# Designing an antibody Fv against a bacterial TGS domain-containing protein

Target, a bacterial TGS domain-containing protein: MTGTGPRYSTGLGLGEGALPRFVRAAHHLLGLRTFFTTGEKESRAWTFRAGSSAPECAGRIHTDFQRGFIRAETIRWDVLLDEGSWVRARESGLVRSEGKDYRPEDGDVMEFLFNV

Starting Fv, with heavy (HC) and light (LC) chains each numbered sequentially: VH: EVQLVESGGGLVQPGGSLRLSCAASGFTFDDYVMHWVRQAPGKGLEWVASINPGNGDTSYADSVKGRFTISADTSKNTAYLQMNSLRAEDTAVYYCARQNYGSITRPYYWLDYWGQGTLVTVSS VL: DIQMTQSPSSLSASVGDRVTITCRASQSIYDWLAWYQQKPGKAPKLLIYSASTLQSGVPSRFSGSRSGTDFTLTISSLQPEDFATYYCQQRYSDPWTFGQGTKVEIK

Predicted structure:
């Protein structure tokens, strides 16, 4: 994901064209859902089983993120696009702070806060 | 606002024990990894131990493993360092410090607030 | 353990001087390096994290950079309040290790 250290795995990049969208439609039929993470230069898509908790979804990225989970900053993908940036979305009060019991929804953009 | 206050330092004979406390305020204690870092007189900084109060994970420097135990009481917002079998080499100012949490895109995992330190002197 | 070697161990400088302190890691640590400032009798203070990012409230005369395993702290124009000891610290792998420190003194 970050590319600067060995501790983090990669997810699917949003710039990989139409194939990820086709896979997501098939995943929905199988009870699978997609959340997104976003950084300075790119966003990634991650598959999770419908009904998973926010810490379990963080664990899809790395087990340390599940173990050290604090909370997830969460916004819908379309709301984020309308705002144009994470910074602007926060300034507008549109980013939610979700705890350990939150169940992410398809299309959530999440920034996981953790300490390890 | 953010405050870390160490206590429990003092003079102790070799082989003795002391328990240090780090009382925290001004932040959600469980969200932050707490550290002990020591500094021998006229010397540099040496990391000692850490604890994640949120999940109980601990880590220790080799020089203190088996002799020191770090713990936390989340109801009191306090971290502790139990120091047993003390040696002259353990003489130092002991600081507690808070490790900020972060995310994949914002790695803030550094010691952003430090206490004033408490002096431990091990001398016969 | 990853060893952090600072140079110089001490230096003397005048107000207004450009000061450069280096820190070398014994292996690759990518950008997992911080710089701390410590004044006599005080606790250390975080200046720079992730090799080059200034902590909030730190003056812009401080900067950090990386070239391979060599890390540099630069003070572009030394001020009276900058006379202190500076430490680098790696957080790439356990145990966390600090450099031995660089003392910046008044000439």
């Amino acid at each position: 994901m970050t590319g600067t250290g060995p501790r983090y795995s990669t997810g699917l990049g949003l710039g990989e064209g139409a194939l990820p969208r086709f896979v997501r439609a098939a995943h929905h039929l199988l009870g699978l859902r997609t959340f997104f993470t976003t950084g300075e230069k790119e966003s990634r898509a991650w598959t999770f089983r419908a009904g998973s908790s926010a810490p379990e979804c963080a664990g899809r990225i790395h087990t340390d993120f599940q173990r050290g989970f604090i909370r997830a900053e969460t916004i819908r993908w379309d709301v984020l696009l309308d705002e144009g940036s994470w910074v602007r979305a926060r300034e507008s009060g549109l980013v939610r702070s979700e705890g350990k019991d939150y169940r992410p929804e398809d299309g959530d953009v999440m920034e996981f806060l953790f300490n390890v | 606002e953010v405050q870390l206050v160490e206590s429990g330092g003092g003079l102790v004979q070799p082989g003795g024990s002391l328990r240090l406390s780090c009382a925290a305020s001004g932040f959600t204690f469980d969200d932050y990894v707490m550290h002990w870092v020591r500094q021998a007189p006229g010397k540099g900084l040496e990391w000692v131990a850490s604890i994640n109060p949120g999940n109980g994970d601990t880590s220790y420097a080799d020089s203190v493993k088996g002799r020191f135990t770090i713990s936390a009481d989340t109801s009191k917002n306090t971290a502790y360092l139990q120091m047993n079998s003390l040696r002259a080499e353990d003489t130092a100012v002991y600081y507690c410090a808070r490790q900020n949490y972060g995310s994949i895109t914002r790695p803030y995992y550094w010691l952003d607030y430090w206490g004033q330190g408490t002096l431990v002197t091990v001398s016969s | 353990d990853i060893q952090m070697t600072q140079s110089p161990s001490s230096l003397s400088a005048s107000v207004g001087d450009r000061v450069t302190i280096t820190c070398r890691a014994s292996q690759s640590i990518y950008d997992w390096l911080a710089w701390y400032q410590q004044k006599p009798g005080k606790a250390p203070k975080l200046l720079i994290y992730s090799a080059s990012t200034l902590q909030s409230g730190v003056p812009s005369r401080f900067s950090g950079s990386r070239s391979g395993t060599d890390f540099t702290l630069t003070i572009s124009s030394l001020q009276p309040e900058d006379f202190a000891t500076y430490y680098c610290q790696q957080r790439y792998s356990d145990p966390w290790t600090f450099g031995q420190g660089t003392k910046v003194e008044i000439k």

All structures and effects on binding described here come from computation, and none has been measured.

## The heavy-chain loops near target Arg67 and Arg71

What happens with HC Val33Ile in CDR-H1 plus HC Asn55Phe and Asp57Glu in CDR-H2? The mutant is computed to be unfavorable, so the starting design remains the parent, the design that receives the next edits. HC Ile33 adds target Val116 to its contact with Asn115, and HC Glu57 keeps the salt bridge to target Arg67. HC Phe55 lies against target Arg67 and Gly68 but gives up the hydrogen bond to the Arg67 backbone, which the extra packing may not repay.

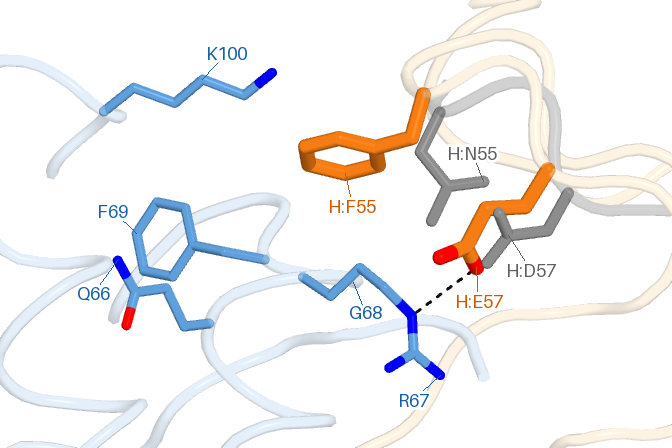
HC Asn55Phe and Asp57Glu near target Arg67 and Gly68, with old side chains in gray, new ones in orange and target residues in blue. Only one of the repeated predictions is pictured each time, with dashes for its possible hydrogen bonds; only those that persist from model to model count as bonds in the text.

How does HC Tyr32Phe in CDR-H1 fare with HC Tyr101Arg in CDR-H3? This pair is computed to be strongly unfavorable, and no reliable complex emerges. In the parent, HC Tyr32 only grazes target Asn115, whereas HC Tyr101 rests on target Ile70, Leu113 and Asn115 and hydrogen-bonds to Arg71. Replacing that ring with a positive charge beside a target arginine is the likelier problem.

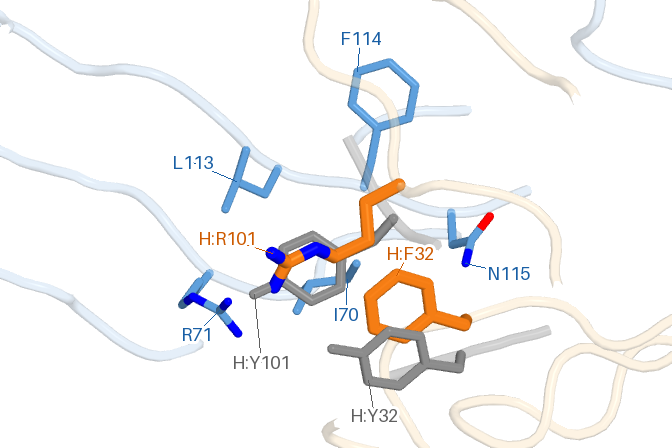
HC Tyr101Arg and Tyr32Phe with target Ile70, Arg71, Leu113 and Asn115.

## CDR-H3 and the target's aromatic residues

What do HC Asn100Val, Ile104Leu and Arg106Asn do within CDR-H3? Together they are computed to be unfavorable. HC position 100 still only brushes target Asn115, while HC Leu104 extends its packing from target Phe65 to Tyr8 and Ile61. HC Asn106 removes a positive charge near target Arg90 but finds no lasting partner. These contacts do not explain the decline.

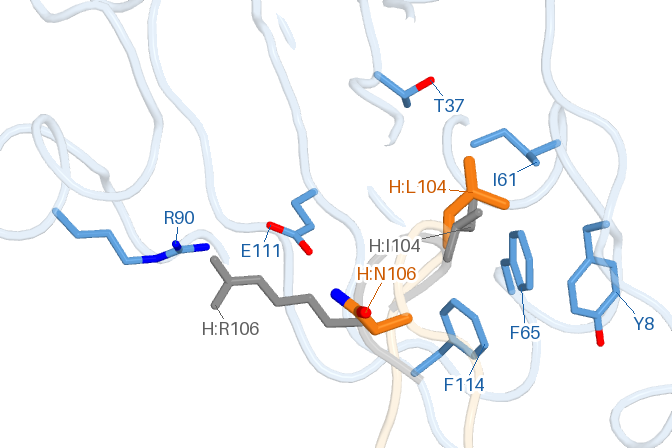
HC Ile104Leu and Arg106Asn with target Tyr8, Ile61, Phe65 and Arg90.

And if HC Ile104Leu is paired with HC Tyr109Phe, also in CDR-H3? The result is computed to be strongly favorable, and this mutant becomes the parent. HC Leu104 reaches target Tyr8 as well as Phe65, and HC Phe109 stays against target Phe114 without the hydroxyl. Elsewhere, HC Tyr101 gains packing on target Arg71, and HC Arg106 forms a salt bridge with target Glu111. Leucine's different branching and the less polar ring plausibly suit these aromatic neighbors, although neither edit is tested alone.

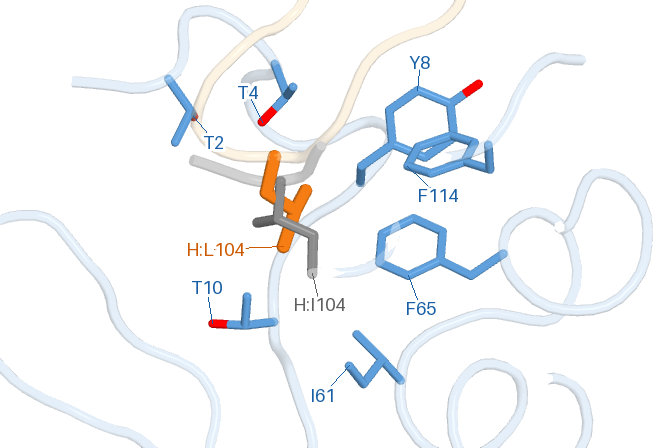
HC Ile104Leu among target Tyr8, Ile61, Phe65 and Phe114.

What follows from HC Phe109Asn combined with LC Trp32Asp in CDR-L1? The combination is computed to be unfavorable and is set aside. HC Phe109 covers target Phe114 in the parent, and LC Trp32 lies against target Thr4, Arg7 and Tyr8, with a hydrogen bond to the Thr4 backbone. Neither small polar replacement holds a contact. The binder shifts and HC Gln99 loses its hydrogen bonds to target Asn115, suggesting that one or both rings help seat the Fv.

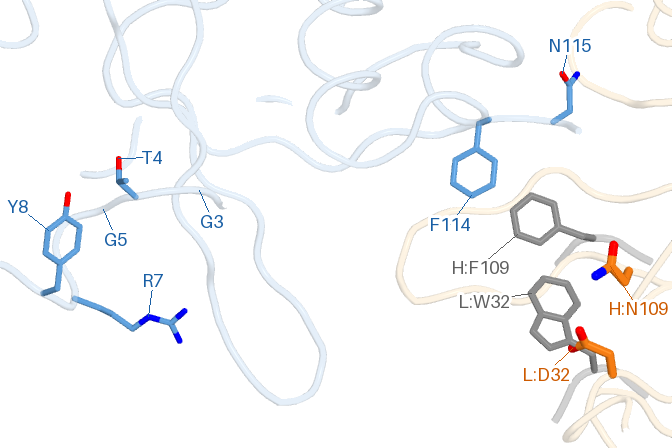
LC Trp32Asp and HC Phe109Asn with target Thr4, Arg7, Tyr8 and Phe114.

## Around the target's C-terminal strand

How do HC Tyr32His and HC Gly102Glu, in CDR-H1 and CDR-H3, affect the complex? They are computed to be strongly unfavorable, leaving no dependable binding pose. The parent's HC Tyr32 contributes little direct contact, but HC Gly102 forms a backbone-to-backbone hydrogen bond with target Phe114. Such a close approach may leave little room for a charged side chain.

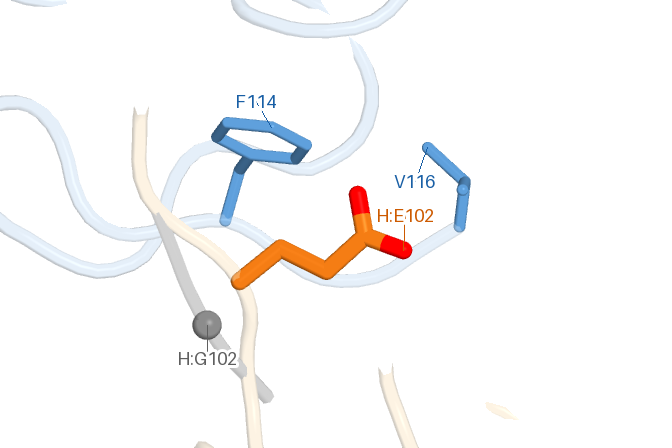
HC Gly102Glu beside target Phe114 and Val116.

What about LC Tyr30Asp in CDR-L1 with LC Arg91Ser in CDR-L3? Here the effect is computed to be strongly unfavorable. LC Tyr30 packs against target Pro6 in the parent, and LC Arg91 makes hydrogen bonds with target Arg7 and the Val116 backbone. Both replacements lose their contacts, and HC Arg106 loses a salt bridge to target Glu73. Serine removes the like-charge pairing with target Arg7, but it is probably too short to reach the target's C-terminal residue.

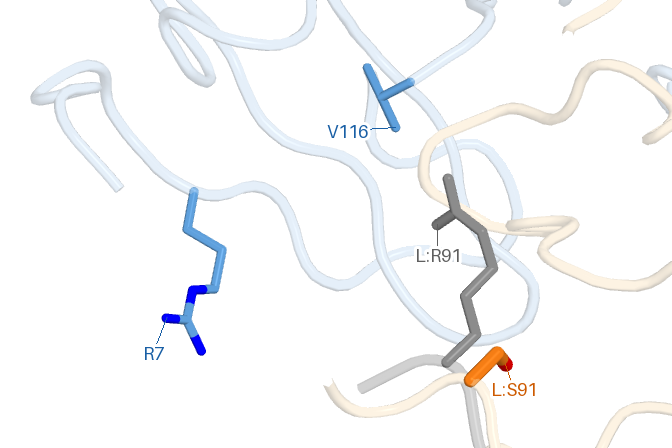
LC Arg91Ser near target Arg7 and Val116.

What is the effect of HC Gly102Phe and Ser103Arg, neighbors in CDR-H3? It is computed to be strongly unfavorable, and the Fv cannot be placed with confidence. In the parent, these two small residues hydrogen-bond to the target, HC Gly102 to the Phe114 backbone and HC Ser103 to Glu111. Arginine could in principle pair with that glutamate, but two bulky side chains probably crowd the loop away from the strand.

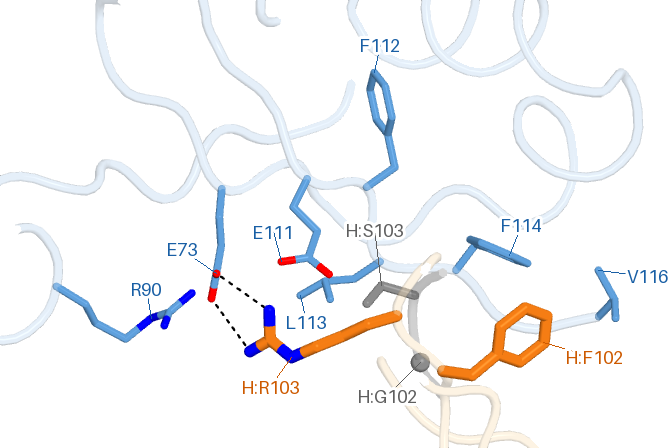
HC Ser103Arg and Gly102Phe along target Glu111 to Phe114.

How does a mutant with HC Tyr32Leu, Asn52Lys and Phe109Tyr, one edit per heavy-chain CDR, behave? It is computed to be strongly unfavorable and yields no trustworthy pose. The parent's HC Asn52 hydrogen-bonds to the backbone of target Asn115, a short link that a long lysine may not reproduce. The edits also remove the HC Tyr32 ring and restore a hydroxyl near target Phe114, so the cause remains open.

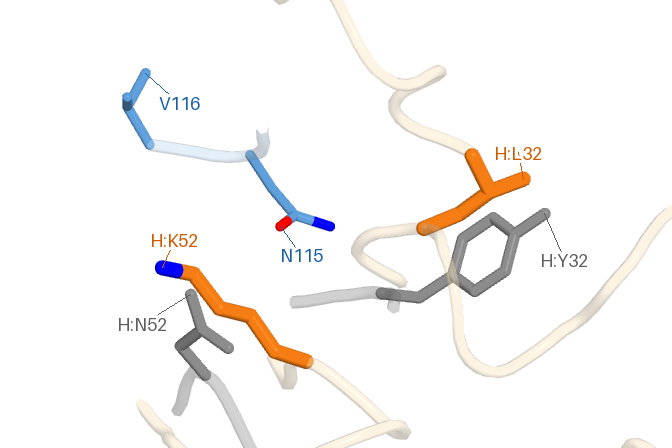
HC Asn52Lys and Tyr32Leu near target Asn115 and Val116.

What comes of HC Leu104Thr and Arg106Pro in CDR-H3? The pair is computed to be strongly unfavorable, with no credible arrangement of the complex. HC Leu104 packs against target Tyr8 and Phe65 in the parent, and HC Arg106 bridges to target Glu73 and Glu111. Threonine offers less nonpolar surface, while proline removes the charge and constrains the backbone. Either could unsettle the loop.

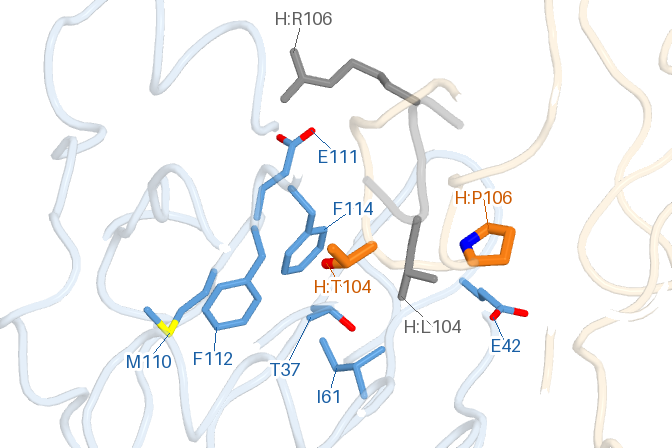
HC Leu104Thr and Arg106Pro with target Thr37, Ile61, Glu111 and Phe114.

What changes with HC Gly54Lys in CDR-H2 and HC Gly102Met in CDR-H3? This mutant is computed to be strongly unfavorable. HC position 54 merely trades a glancing contact with target Lys100 for one with Phe69. HC Met102 keeps the backbone hydrogen bond to target Phe114 and adds packing there, but HC Tyr101 loses target Arg71 and HC Arg106 loses target Glu73. A side chain at HC position 102 can evidently fit, though perhaps at its neighbors' expense.

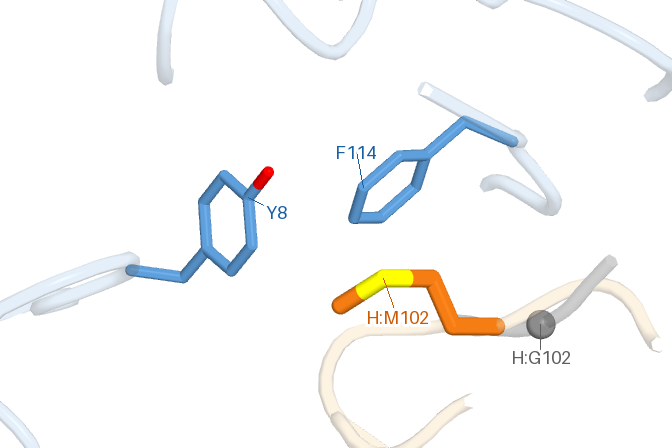
HC Gly102Met near target Tyr8 and Phe114.

## CDR-H3 and the target's N-terminal segment

How does HC Pro107Asn in CDR-H3 work out alongside LC Thr53Ser in CDR-L2? The change is computed to be favorable, and both edits pass into the new parent. Where proline only skims target Thr2 and Thr4, HC Asn107 packs against target Gly3 and Thr4 and hydrogen-bonds to the Gly3 backbone. HC Leu104 and Phe109 also gain contacts with target Thr4. LC position 53 has no persistent contact either way, so the more flexible, polar asparagine is the likelier contributor.

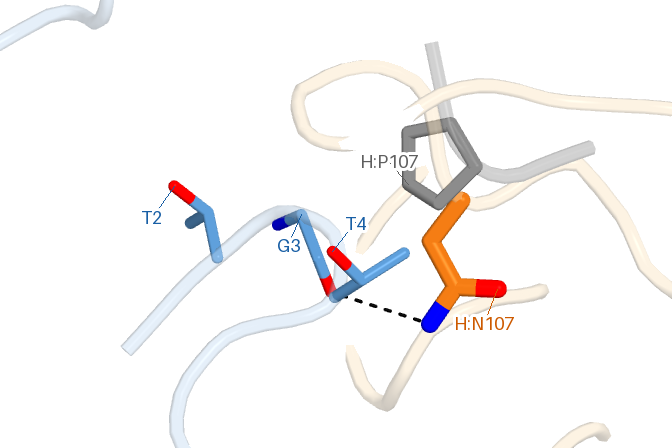
HC Pro107Asn beside target Thr2, Gly3 and Thr4.

What if HC Leu104Thr is combined with LC Ser50Trp in CDR-L2? The outcome is computed to be strongly unfavorable. HC Thr104 loses leucine's packing on target Tyr8 and Phe65 and the backbone hydrogen bonds with target Thr4, leaving only a faint touch on Glu111. LC Trp50 hardly reaches target Thr4, and the binder moves. The result is consistent with HC position 104 needing a larger hydrophobic side chain, although the added tryptophan may contribute.

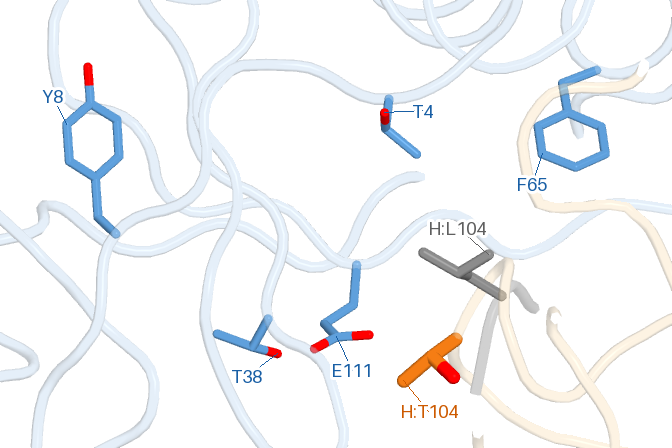
HC Leu104Thr with target Thr4, Tyr8, Phe65 and Glu111.

Where do HC Asn100Thr and Tyr108Gly in CDR-H3, together with LC Tyr30Gln in CDR-L1, lead? They are computed to be favorable, and all three are carried forward. HC Thr100 retains a backbone hydrogen bond to target Asn115, HC position 108 has no stable contact before or after, and LC Gln30 gives up target Pro6. HC Leu104 and Asn107 lose contacts with target Thr4, while HC Ser103, Leu104 and Phe109 gain packing on target Leu113, Thr37 and Asn115, respectively. The benefit may be indirect, with the loop settling against the target's strands.

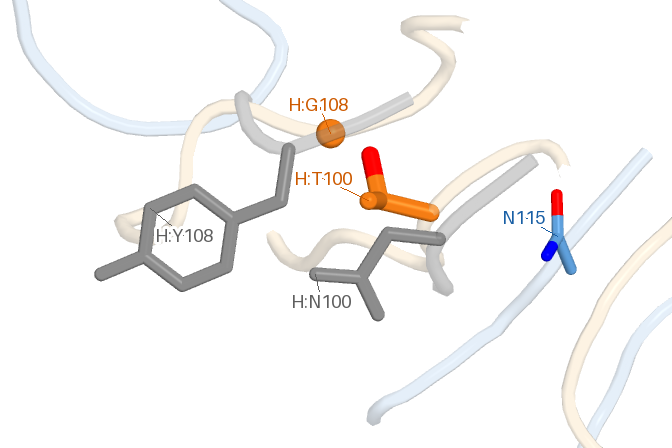
HC Asn100Thr and Tyr108Gly with target Asn115.

## The surface from target Glu111 to Val116

What results from HC Tyr101Glu and Ser103Ile in CDR-H3 plus LC Tyr92Trp in CDR-L3? The trio is computed to be strongly unfavorable, and no convincing pose is found. Glutamate could attract target Arg71, but it lacks the ring that covers target Ile70 and Leu113. Isoleucine cannot supply serine's hydrogen bond to target Glu111. LC Tyr92 has no regular contact in this parent, which makes the HC edits the more likely causes.

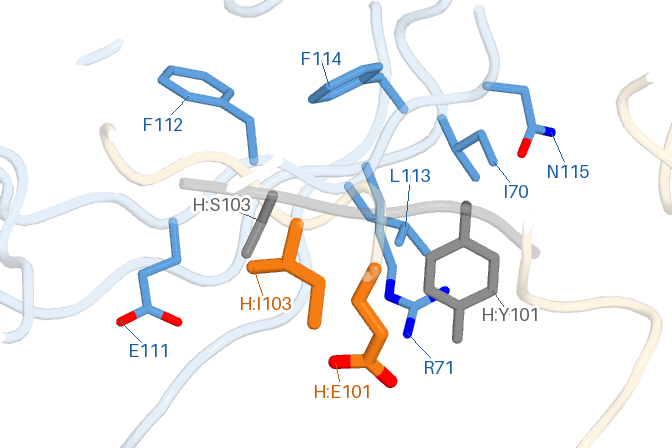
HC Ser103Ile and Tyr101Glu with target Ile70, Arg71, Glu111 and Leu113.

How do HC Tyr101Asp and Phe109Met in CDR-H3 compare with the parent? They are computed to be strongly unfavorable, again without a reliable complex. The parent's two rings span target Ile70 and Leu113 through Val116. Aspartate is short and charged, and methionine, though hydrophobic, has no flat face. Charges of either sign at HC position 101 accompany loss of the pose, suggesting that aromatic packing matters more there than charge pairing.

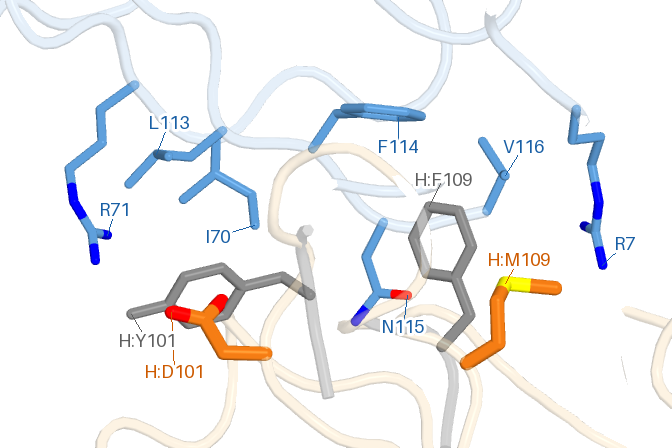
HC Phe109Met and Tyr101Asp, laid onto the parent's pose, with target Ile70, Arg71, Leu113 and Phe114.

What do HC Val33Glu, Gly54Leu and Phe109Tyr do across the heavy-chain CDRs? This set is computed to be strongly unfavorable, and its placement on the target is uncertain. Glutamate puts a charge where HC Val33 packs against target Asn115, and leucine replaces a flexible glycine that scarcely touches target Lys100. Tyrosine adds a hydroxyl to the ring lying on target Phe114 to Val116. The starting design docks with that tyrosine, so it is unlikely to explain the lost pose alone.

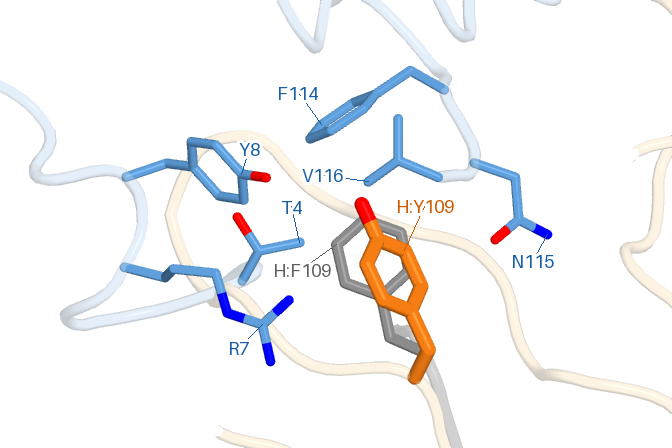
HC Phe109Tyr, laid onto the parent's pose, near target Tyr8, Phe114, Asn115 and Val116.

## What the target asks of a binder

The best design carries HC Asn100Thr, Ile104Leu, Pro107Asn, Tyr108Gly and Tyr109Phe, with LC Tyr30Gln and Thr53Ser. Against the starting design it is computed to be strongly favorable, and its interface is predicted with confidence.

Final sequences: VH: EVQLVESGGGLVQPGGSLRLSCAASGFTFDDYVMHWVRQAPGKGLEWVASINPGNGDTSYADSVKGRFTISADTSKNTAYLQMNSLRAEDTAVYYCARQTYGSLTRNGFWLDYWGQGTLVTVSS VL: DIQMTQSPSSLSASVGDRVTITCRASQSIQDWLAWYQQKPGKAPKLLIYSASSLQSGVPSRFSGSRSGTDFTLTISSLQPEDFATYYCQQRYSDPWTFGQGTKVEIK

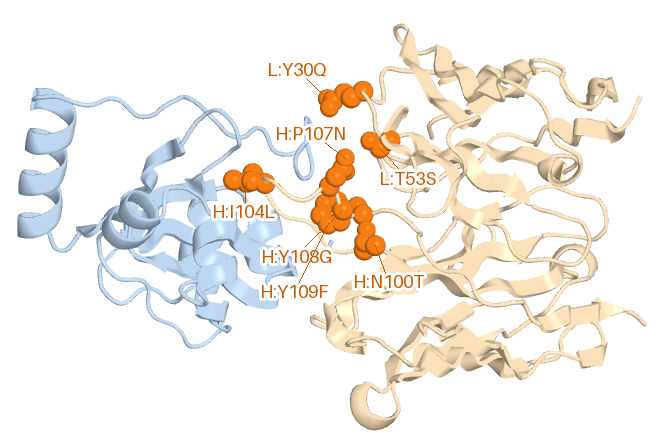
The whole final complex, with the target in pale blue, the binder in pale orange and side chains that differ from the start as orange spheres.

The predictions favor a binder whose CDR-H3 lies closely along target Glu111 to Val116. They favor tyrosine at HC 101 for target Ile70, Arg71 and Leu113, leucine at HC 104 for target Thr37 and Phe65, and phenylalanine at HC 109 for target Phe114 to Val116. Between these, HC Gly102 and Ser103 stay small, and HC Ser103 and Thr105 hydrogen-bond to target Glu111. HC Arg106 pairs with target Glu73 and Glu111 despite nearby Arg90.

Polar partners complete the modelled site. HC Asp31, Asn52, Gln99 and Thr100 hydrogen-bond to target Asn115, against which HC Val33 packs. HC Asp31 also pairs with target Arg71, and HC Asn55 and Asp57 engage target Arg67. The heavy chain carries the final interface, although mutants that replace LC Trp32 or Arg91 are computed to be unfavorable.

Because the edits come in groups, these preferences are inferences. The predictions argue against charge at HC 101, bulk at HC 102 and 103, small polar residues at HC 104 or 109, and removal of the HC 106 arginine, and they favor keeping existing hydrogen bonds over trading them for extra packing.